How can an antibody grip a surface where charged side chains sit beside greasy ones, and where a strand offers backbone groups that need hydrogen-bond partners? That is the problem posed by this site on a ferrous iron transporter FeoA-like domain-containing protein from Verrucomicrobiota. All structures and binding effects here are model predictions, and experiments might show otherwise.

Target sequence: MTTQPHQRTHGHGAPQRMKLTELPTGASGRVCELSGKVEVCQRLREMGFCESAVVDKISGRHTLLCQLCGVRVALSSVAAQHIVVEPIRGAAGRAA

Starting antibody Fv: VH: QVQLVQSGAEVKKPGASVKVSCKASGYTSTDLSMNWMRQAPGQGLEWMGWIDKDLDVVTYADKFQGRVTFTLDTSISTAYMELSRLRSDDTAVYYCARSDDSDSPFNLDKWGQGTLVTVSS VL: DVVMTQSPLSLPVTLGQPASISCRSSQSLLDSDGKDLLHWYLQKPGQSPQLLIYLASNRRWGVPDRFSGSGSGTDFTLKISRVEAEDVGVYYCMQRRKPPLTFGQGTKLEIK

Numbering runs sequentially along each chain and follows no antibody scheme. Binder residues are marked heavy or light, and all other numbered residues belong to the target. Each variant is made from the best design so far, the incumbent, and compared with it.

Q: Heavy Asp56, in CDR-H2, rests against target Ser76 and shares a backbone hydrogen bond with it. What does heavy D56E do?

A: Predicted binding is about the same, so the incumbent stays. Glutamate keeps both interactions, probably because a bond between backbones depends little on side-chain length.

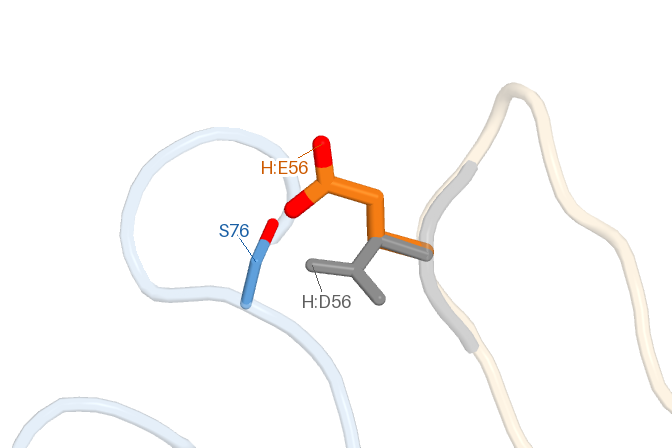
Heavy D56E beside Ser76, with the old side chain in gray, the new one in orange and the target in blue. Throughout, dashed lines are the polar contacts of just the one model drawn; only those that persist from model to model count as bonds in the text.

Q: Heavy Ser102, in CDR-H3, only grazes target Arg43. How does heavy S102G fare?

A: The predicted effect is neutral, and serine is retained. Glycine makes no lasting contact with the target, which suggests that the original touch contributes little.

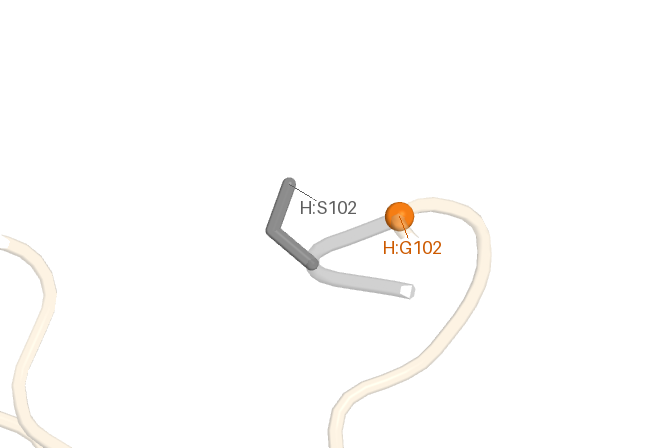
Heavy S102G, with no target residue near enough to be drawn.

Q: Heavy Leu55, in CDR-H2, lies against Arg43 on a target helix. What follows from heavy L55M?

A: The variant is predicted to bind more tightly and becomes the incumbent. Methionine still lies against Arg43, although heavy Asp52 loses its salt bridge to that residue and heavy Asp62 loses its packing with Val71. A flexible, unbranched side chain may fit the helix better, but the contacts alone do not explain the gain.

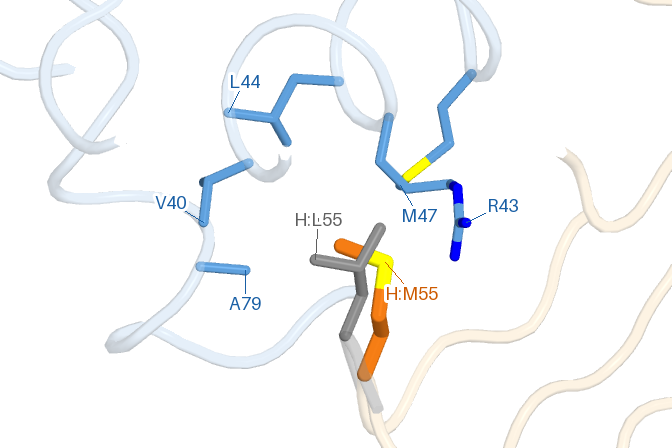
Heavy L55M among target Val40, Arg43, Leu44, Met47 and Ala79.

Q: Heavy Ser104, in CDR-H3, hydrogen-bonds to target Glu46. What happens when heavy S104K puts a positive charge there?

A: Predicted binding hardly moves, and the substitution is set aside. Lysine only brushes Glu46 and forms no salt bridge. Heavy Asp62 regains Val71 and heavy Asp103 meets Glu39, while heavy Pro105 leaves Arg43, so gains and losses may cancel.

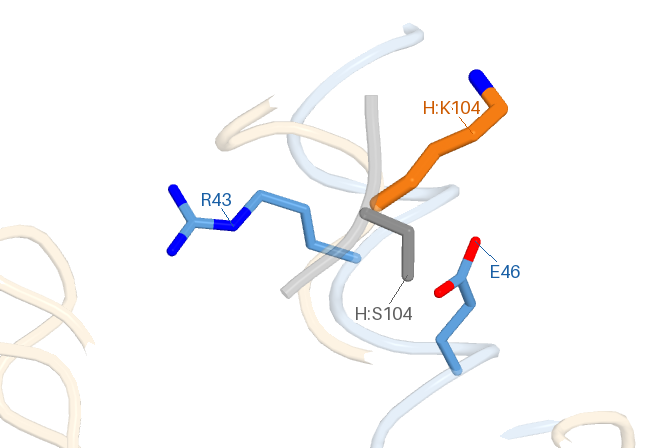
Heavy S104K with target Arg43 and Glu46.

Q: In the incumbent, heavy Asp56 simply rests on Ser76. What comes of removing its charge with heavy D56N?

A: The predicted effect is neutral, so aspartate stays. Asparagine shows a backbone hydrogen bond to Ser76 in place of the packing. Taken with the glutamate variant, this suggests that neither charge nor exact length matters much here.

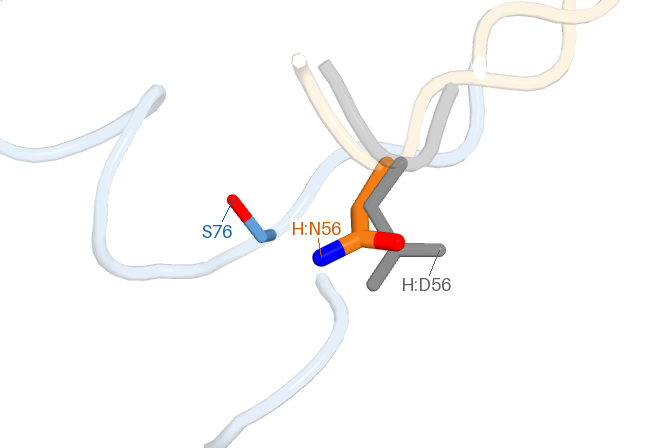
Heavy D56N next to target Ser76.

Q: In CDR-L3, light Lys98 grazes Cys50, and light Pro99 nestles against Glu46, Met47, Gly48 and Val71. How do light K98M and light P99S fare together?

A: Predicted binding is far weaker, and the incumbent stands. The variant cannot be placed reliably on the target, so its contacts are unknown. Losing the proline ring may loosen the loop and remove a nonpolar surface, but this pair does not separate the two substitutions.

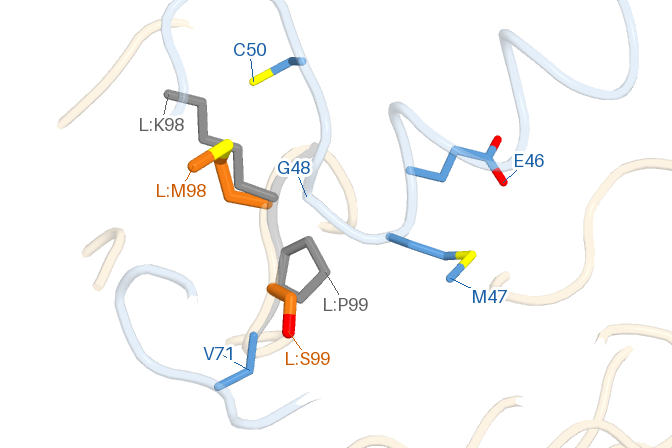
Light K98M and P99S, laid onto the earlier design's pose, with target Glu46, Met47, Gly48, Cys50 and Val71.

Q: Heavy Ser104 still hydrogen-bonds to Glu46. What does heavy S104H do?

A: The variant is predicted to bind about as tightly and is not carried forward. Histidine bonds to both Glu46 and Gln42 and leans on the latter. Heavy Asp52 recovers its salt bridge and heavy Asp62 its Val71 packing, while heavy Pro105 leaves Arg43. The added polar bonds may only repay the cost of displacing water.

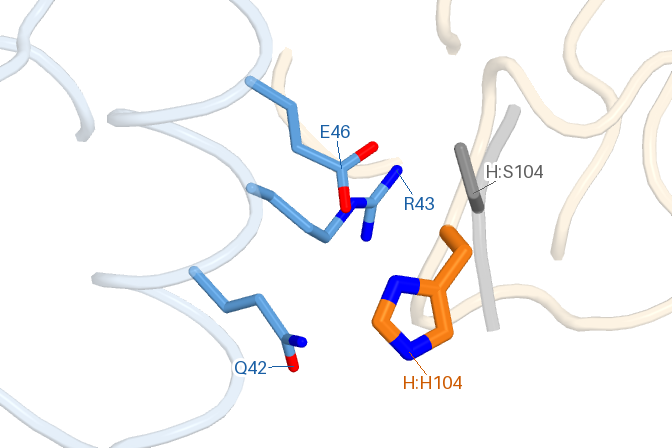
Heavy S104H with target Gln42, Arg43 and Glu46.

Q: Heavy Pro105, in CDR-H3, touches Arg43, while light Pro99 covers Glu46, Met47, Gly48 and Val71. What results from heavy P105W with light P99L?

A: The predicted effect is negative, and neither is kept. Tryptophan spreads over Arg43, Glu46 and Met47, but leucine holds only Met47. Heavy Met55 also loses Arg43, though heavy Asp62 regains Val71. A poorer light-chain fit, crowding by tryptophan or both could be responsible.

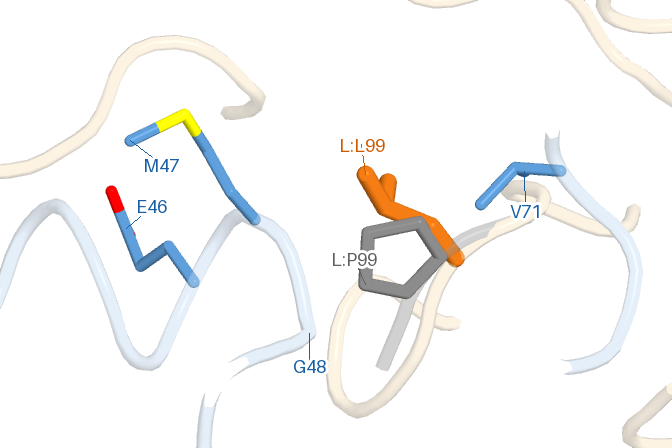
Light P99L with target Glu46, Met47, Gly48 and Val71.

Q: Light Asp33, in CDR-L1, has no persistent contact with the target. How does light D33S compare?

A: Predicted binding is essentially unchanged, and the incumbent remains. Serine does not engage the target either, which probably explains the result. Elsewhere, heavy Asp62 gains packing with Val71 and heavy Pro105 loses it with Arg43.

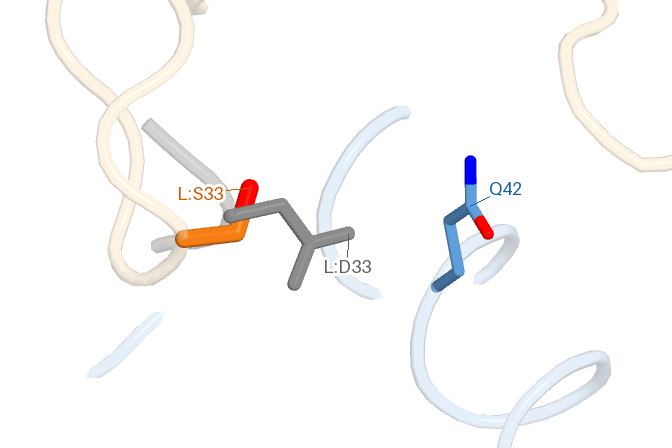
Light D33S with target Gln42.

Q: Light Pro99 sits against Glu46, Met47, Gly48 and Val71. What happens with light P99I alone?

A: The variant is predicted to bind far more weakly and is dropped. No dependable bound arrangement emerges. Since isoleucine is also nonpolar, greasiness alone seems insufficient. Proline's compact ring and restricted backbone are the likely requirements, in keeping with the variants carrying serine or leucine here.

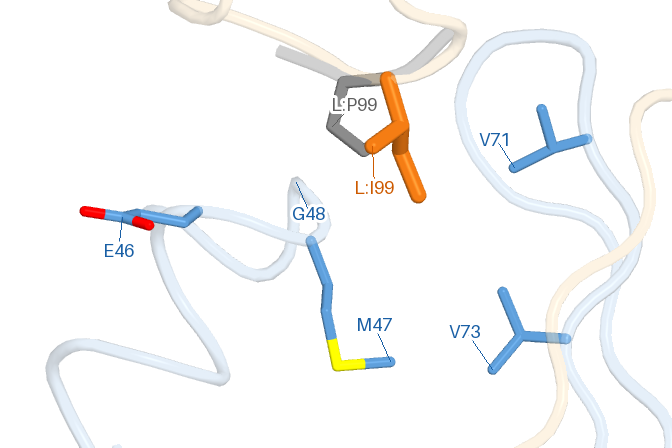
Light P99I with target Glu46, Met47, Gly48, Val71 and Val73.

Q: Heavy Val57, in CDR-H2, contacts the nonpolar side chains of Met47 and Leu75. What is the effect of heavy V57A?

A: Predicted binding is stronger, and this variant, which also carries heavy L55M, becomes the incumbent. Alanine keeps Leu75 and gives up Met47, while heavy Trp50 settles against Arg43 and heavy Asp52 restores its salt bridge there. The smaller side chain may let the whole loop seat better against the helix.

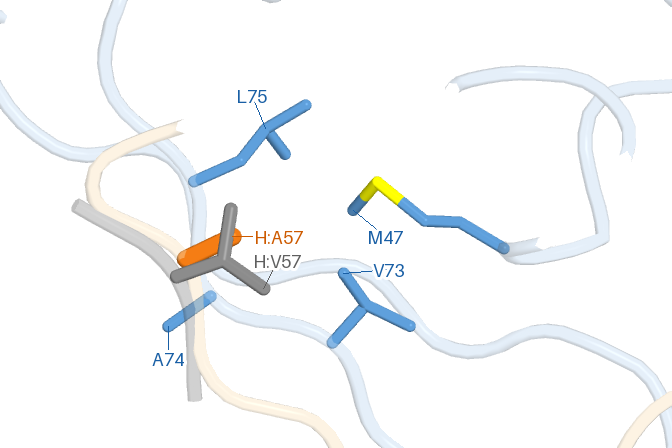
Heavy V57A with target Met47, Val73, Ala74 and Leu75.

Q: Heavy Phe106, in CDR-H3, leans on Glu46. How does heavy F106V fare?

A: The predicted effect is neutral, so phenylalanine stays. Valine still reaches Glu46, suggesting that this contact needs no aromatic ring. Heavy Ala57 picks up Met47 as heavy Trp50 lets go of Arg43.

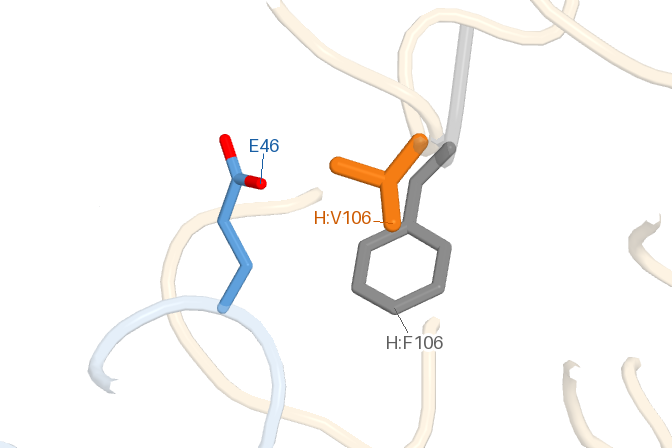
Heavy F106V beside target Glu46.

Q: Neither heavy Ser33 in CDR-H1 nor heavy Leu108 in CDR-H3 touches the target consistently. What do heavy S33N and heavy L108F do together?

A: The predicted effect is positive, and both join the incumbent. Neither new residue makes a steady contact itself. However, heavy Asp52 now packs against Arg43, heavy Asp54 forms a salt bridge to it, and heavy Met55 reaches Ala79, while heavy Ser104 loses its bond to Glu46. The pair probably acts indirectly by adjusting the loops, and neither substitution can be credited alone.

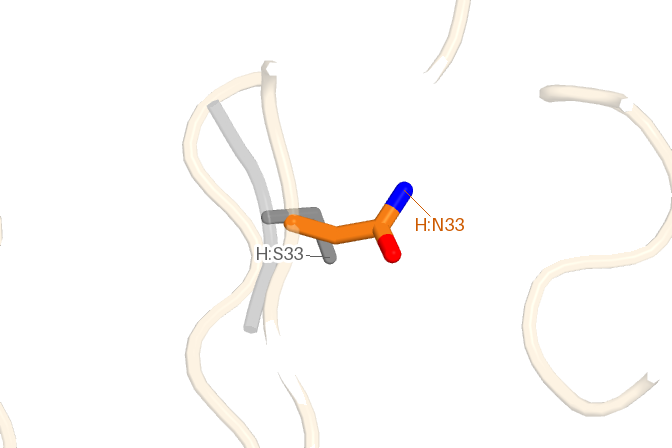
Heavy S33N, with no target residue close enough to appear.

Q: Light Pro100, in CDR-L3, rests on Gly70 and Val71. What does light P100A change?

A: Predicted binding stays about level, and proline is retained. Alanine only skims Cys69, Gly70 and Val71, and heavy Asp62 loses its packing with Val71. This proline appears to matter less than its neighbor, light Pro99.

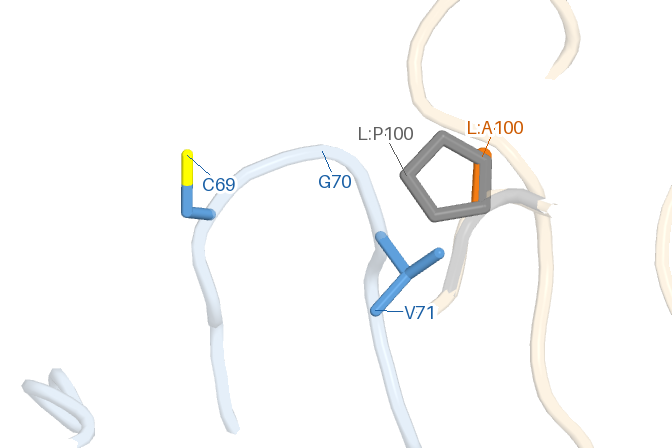
Light P100A with target Cys69, Gly70 and Val71.

Q: Heavy Thr59, in CDR-H2, lies on Val71 and Val73 of the target strand, and light Pro99 now contacts Met47, Gly48 and Val71. What follows from heavy T59V with light P99F?

A: The predicted effect is strongly negative, so the incumbent holds. Both positions keep their partners, with valine adding Met47 and phenylalanine adding Glu46. Yet Arg43 loses its salt bridge to heavy Asp54 and its hydrogen bond to the heavy Ser102 backbone, and heavy Met55 leaves Ala79. The earlier variants make loss of the proline a plausible cause, though valine may contribute.

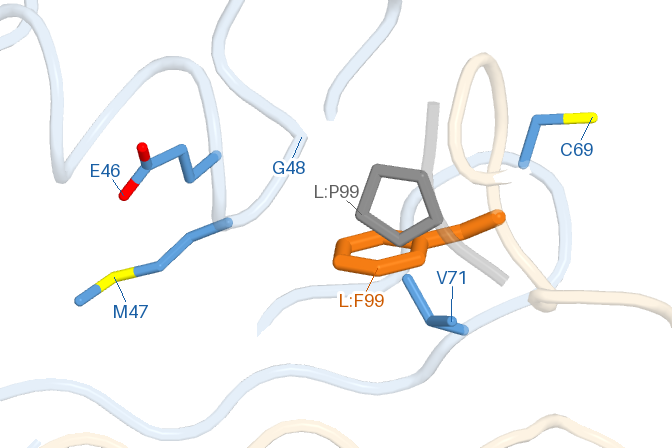
Light P99F with target Glu46, Met47, Gly48, Cys69 and Val71.

Q: Heavy Thr59 touches Val71 and Val73, while light Pro100 touches Gly70 and Val71. How do heavy T59F and light P100V fare together?

A: Predicted binding is much weaker, and the pair is discarded. Phenylalanine contacts Met47, Phe49 and Val73, valine keeps Gly70, and neither holds Val71. Heavy Asp62 gains a bond to the Arg72 backbone and heavy Phe106 meets Met47, but packing is lost between heavy Asp52 and Arg43, heavy Met55 and Ala79, and heavy Ala57 and Met47. The large ring may displace CDR-H2, although tolerance of alanine at light position 100 does not clear valine of blame.

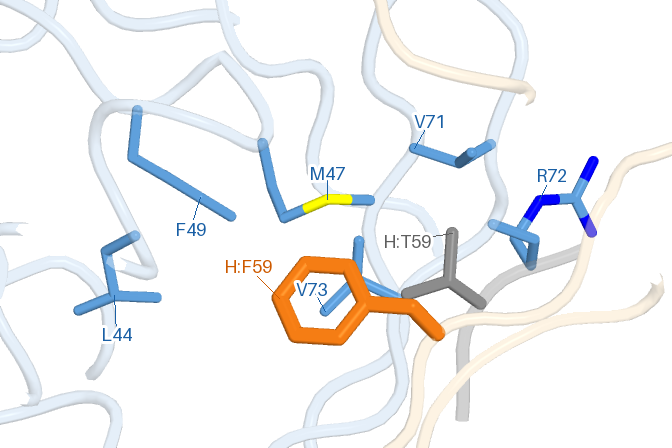
Heavy T59F with target Leu44, Met47, Phe49, Val71, Arg72 and Val73.

The best design overall carries heavy S33N, L55M, V57A and L108F with an unchanged light chain, and it is predicted to bind far more tightly than the starting antibody.

Final sequence: VH: QVQLVQSGAEVKKPGASVKVSCKASGYTSTDLNMNWMRQAPGQGLEWMGWIDKDMDAVTYADKFQGRVTFTLDTSISTAYMELSRLRSDDTAVYYCARSDDSDSPFNFDKWGQGTLVTVSS VL: DVVMTQSPLSLPVTLGQPASISCRSSQSLLDSDGKDLLHWYLQKPGQSPQLLIYLASNRRWGVPDRFSGSGSGTDFTLKISRVEAEDVGVYYCMQRRKPPLTFGQGTKLEIK

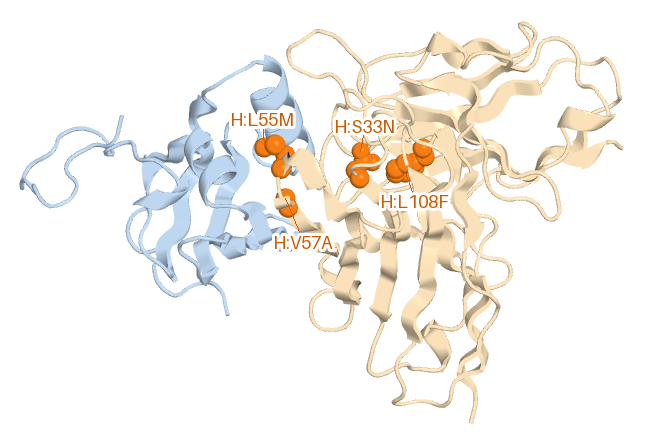
The final complex, with the target in pale blue, the binder in pale orange and side chains that differ from the start as orange spheres.

The predictions favor a binder that pairs with the target strand while gripping the adjacent helix. The backbones of heavy Asp56, Val58, Tyr60 and Asp62 bond to Ser76, Ala74, Arg72 and Gly70, respectively. Around Arg43, the favored arrangement has acidic side chains at heavy positions 52 and 54, with heavy Trp50 alongside. Flexible, nonpolar heavy Met55 spans Arg43, Leu44, Met47 and Ala79, and small heavy Ala57 fits against Met47 and Leu75. The pair of heavy Asn33 and heavy Phe108 may support this arrangement indirectly. Light Arg96 supplies a positive partner for Glu46, and light Pro99 presents a compact, rigid ring to Met47, Gly48 and Val71.

The predictions argue most clearly against replacing light Pro99. They also favor keeping the modest threonine at heavy position 59, though that evidence comes only from paired substitutions. The alternatives tried at heavy positions 56, 102, 104 and 106 and light position 33 bring no predicted gain, and added bulk is best avoided where it may unseat CDR-H2 from Arg43.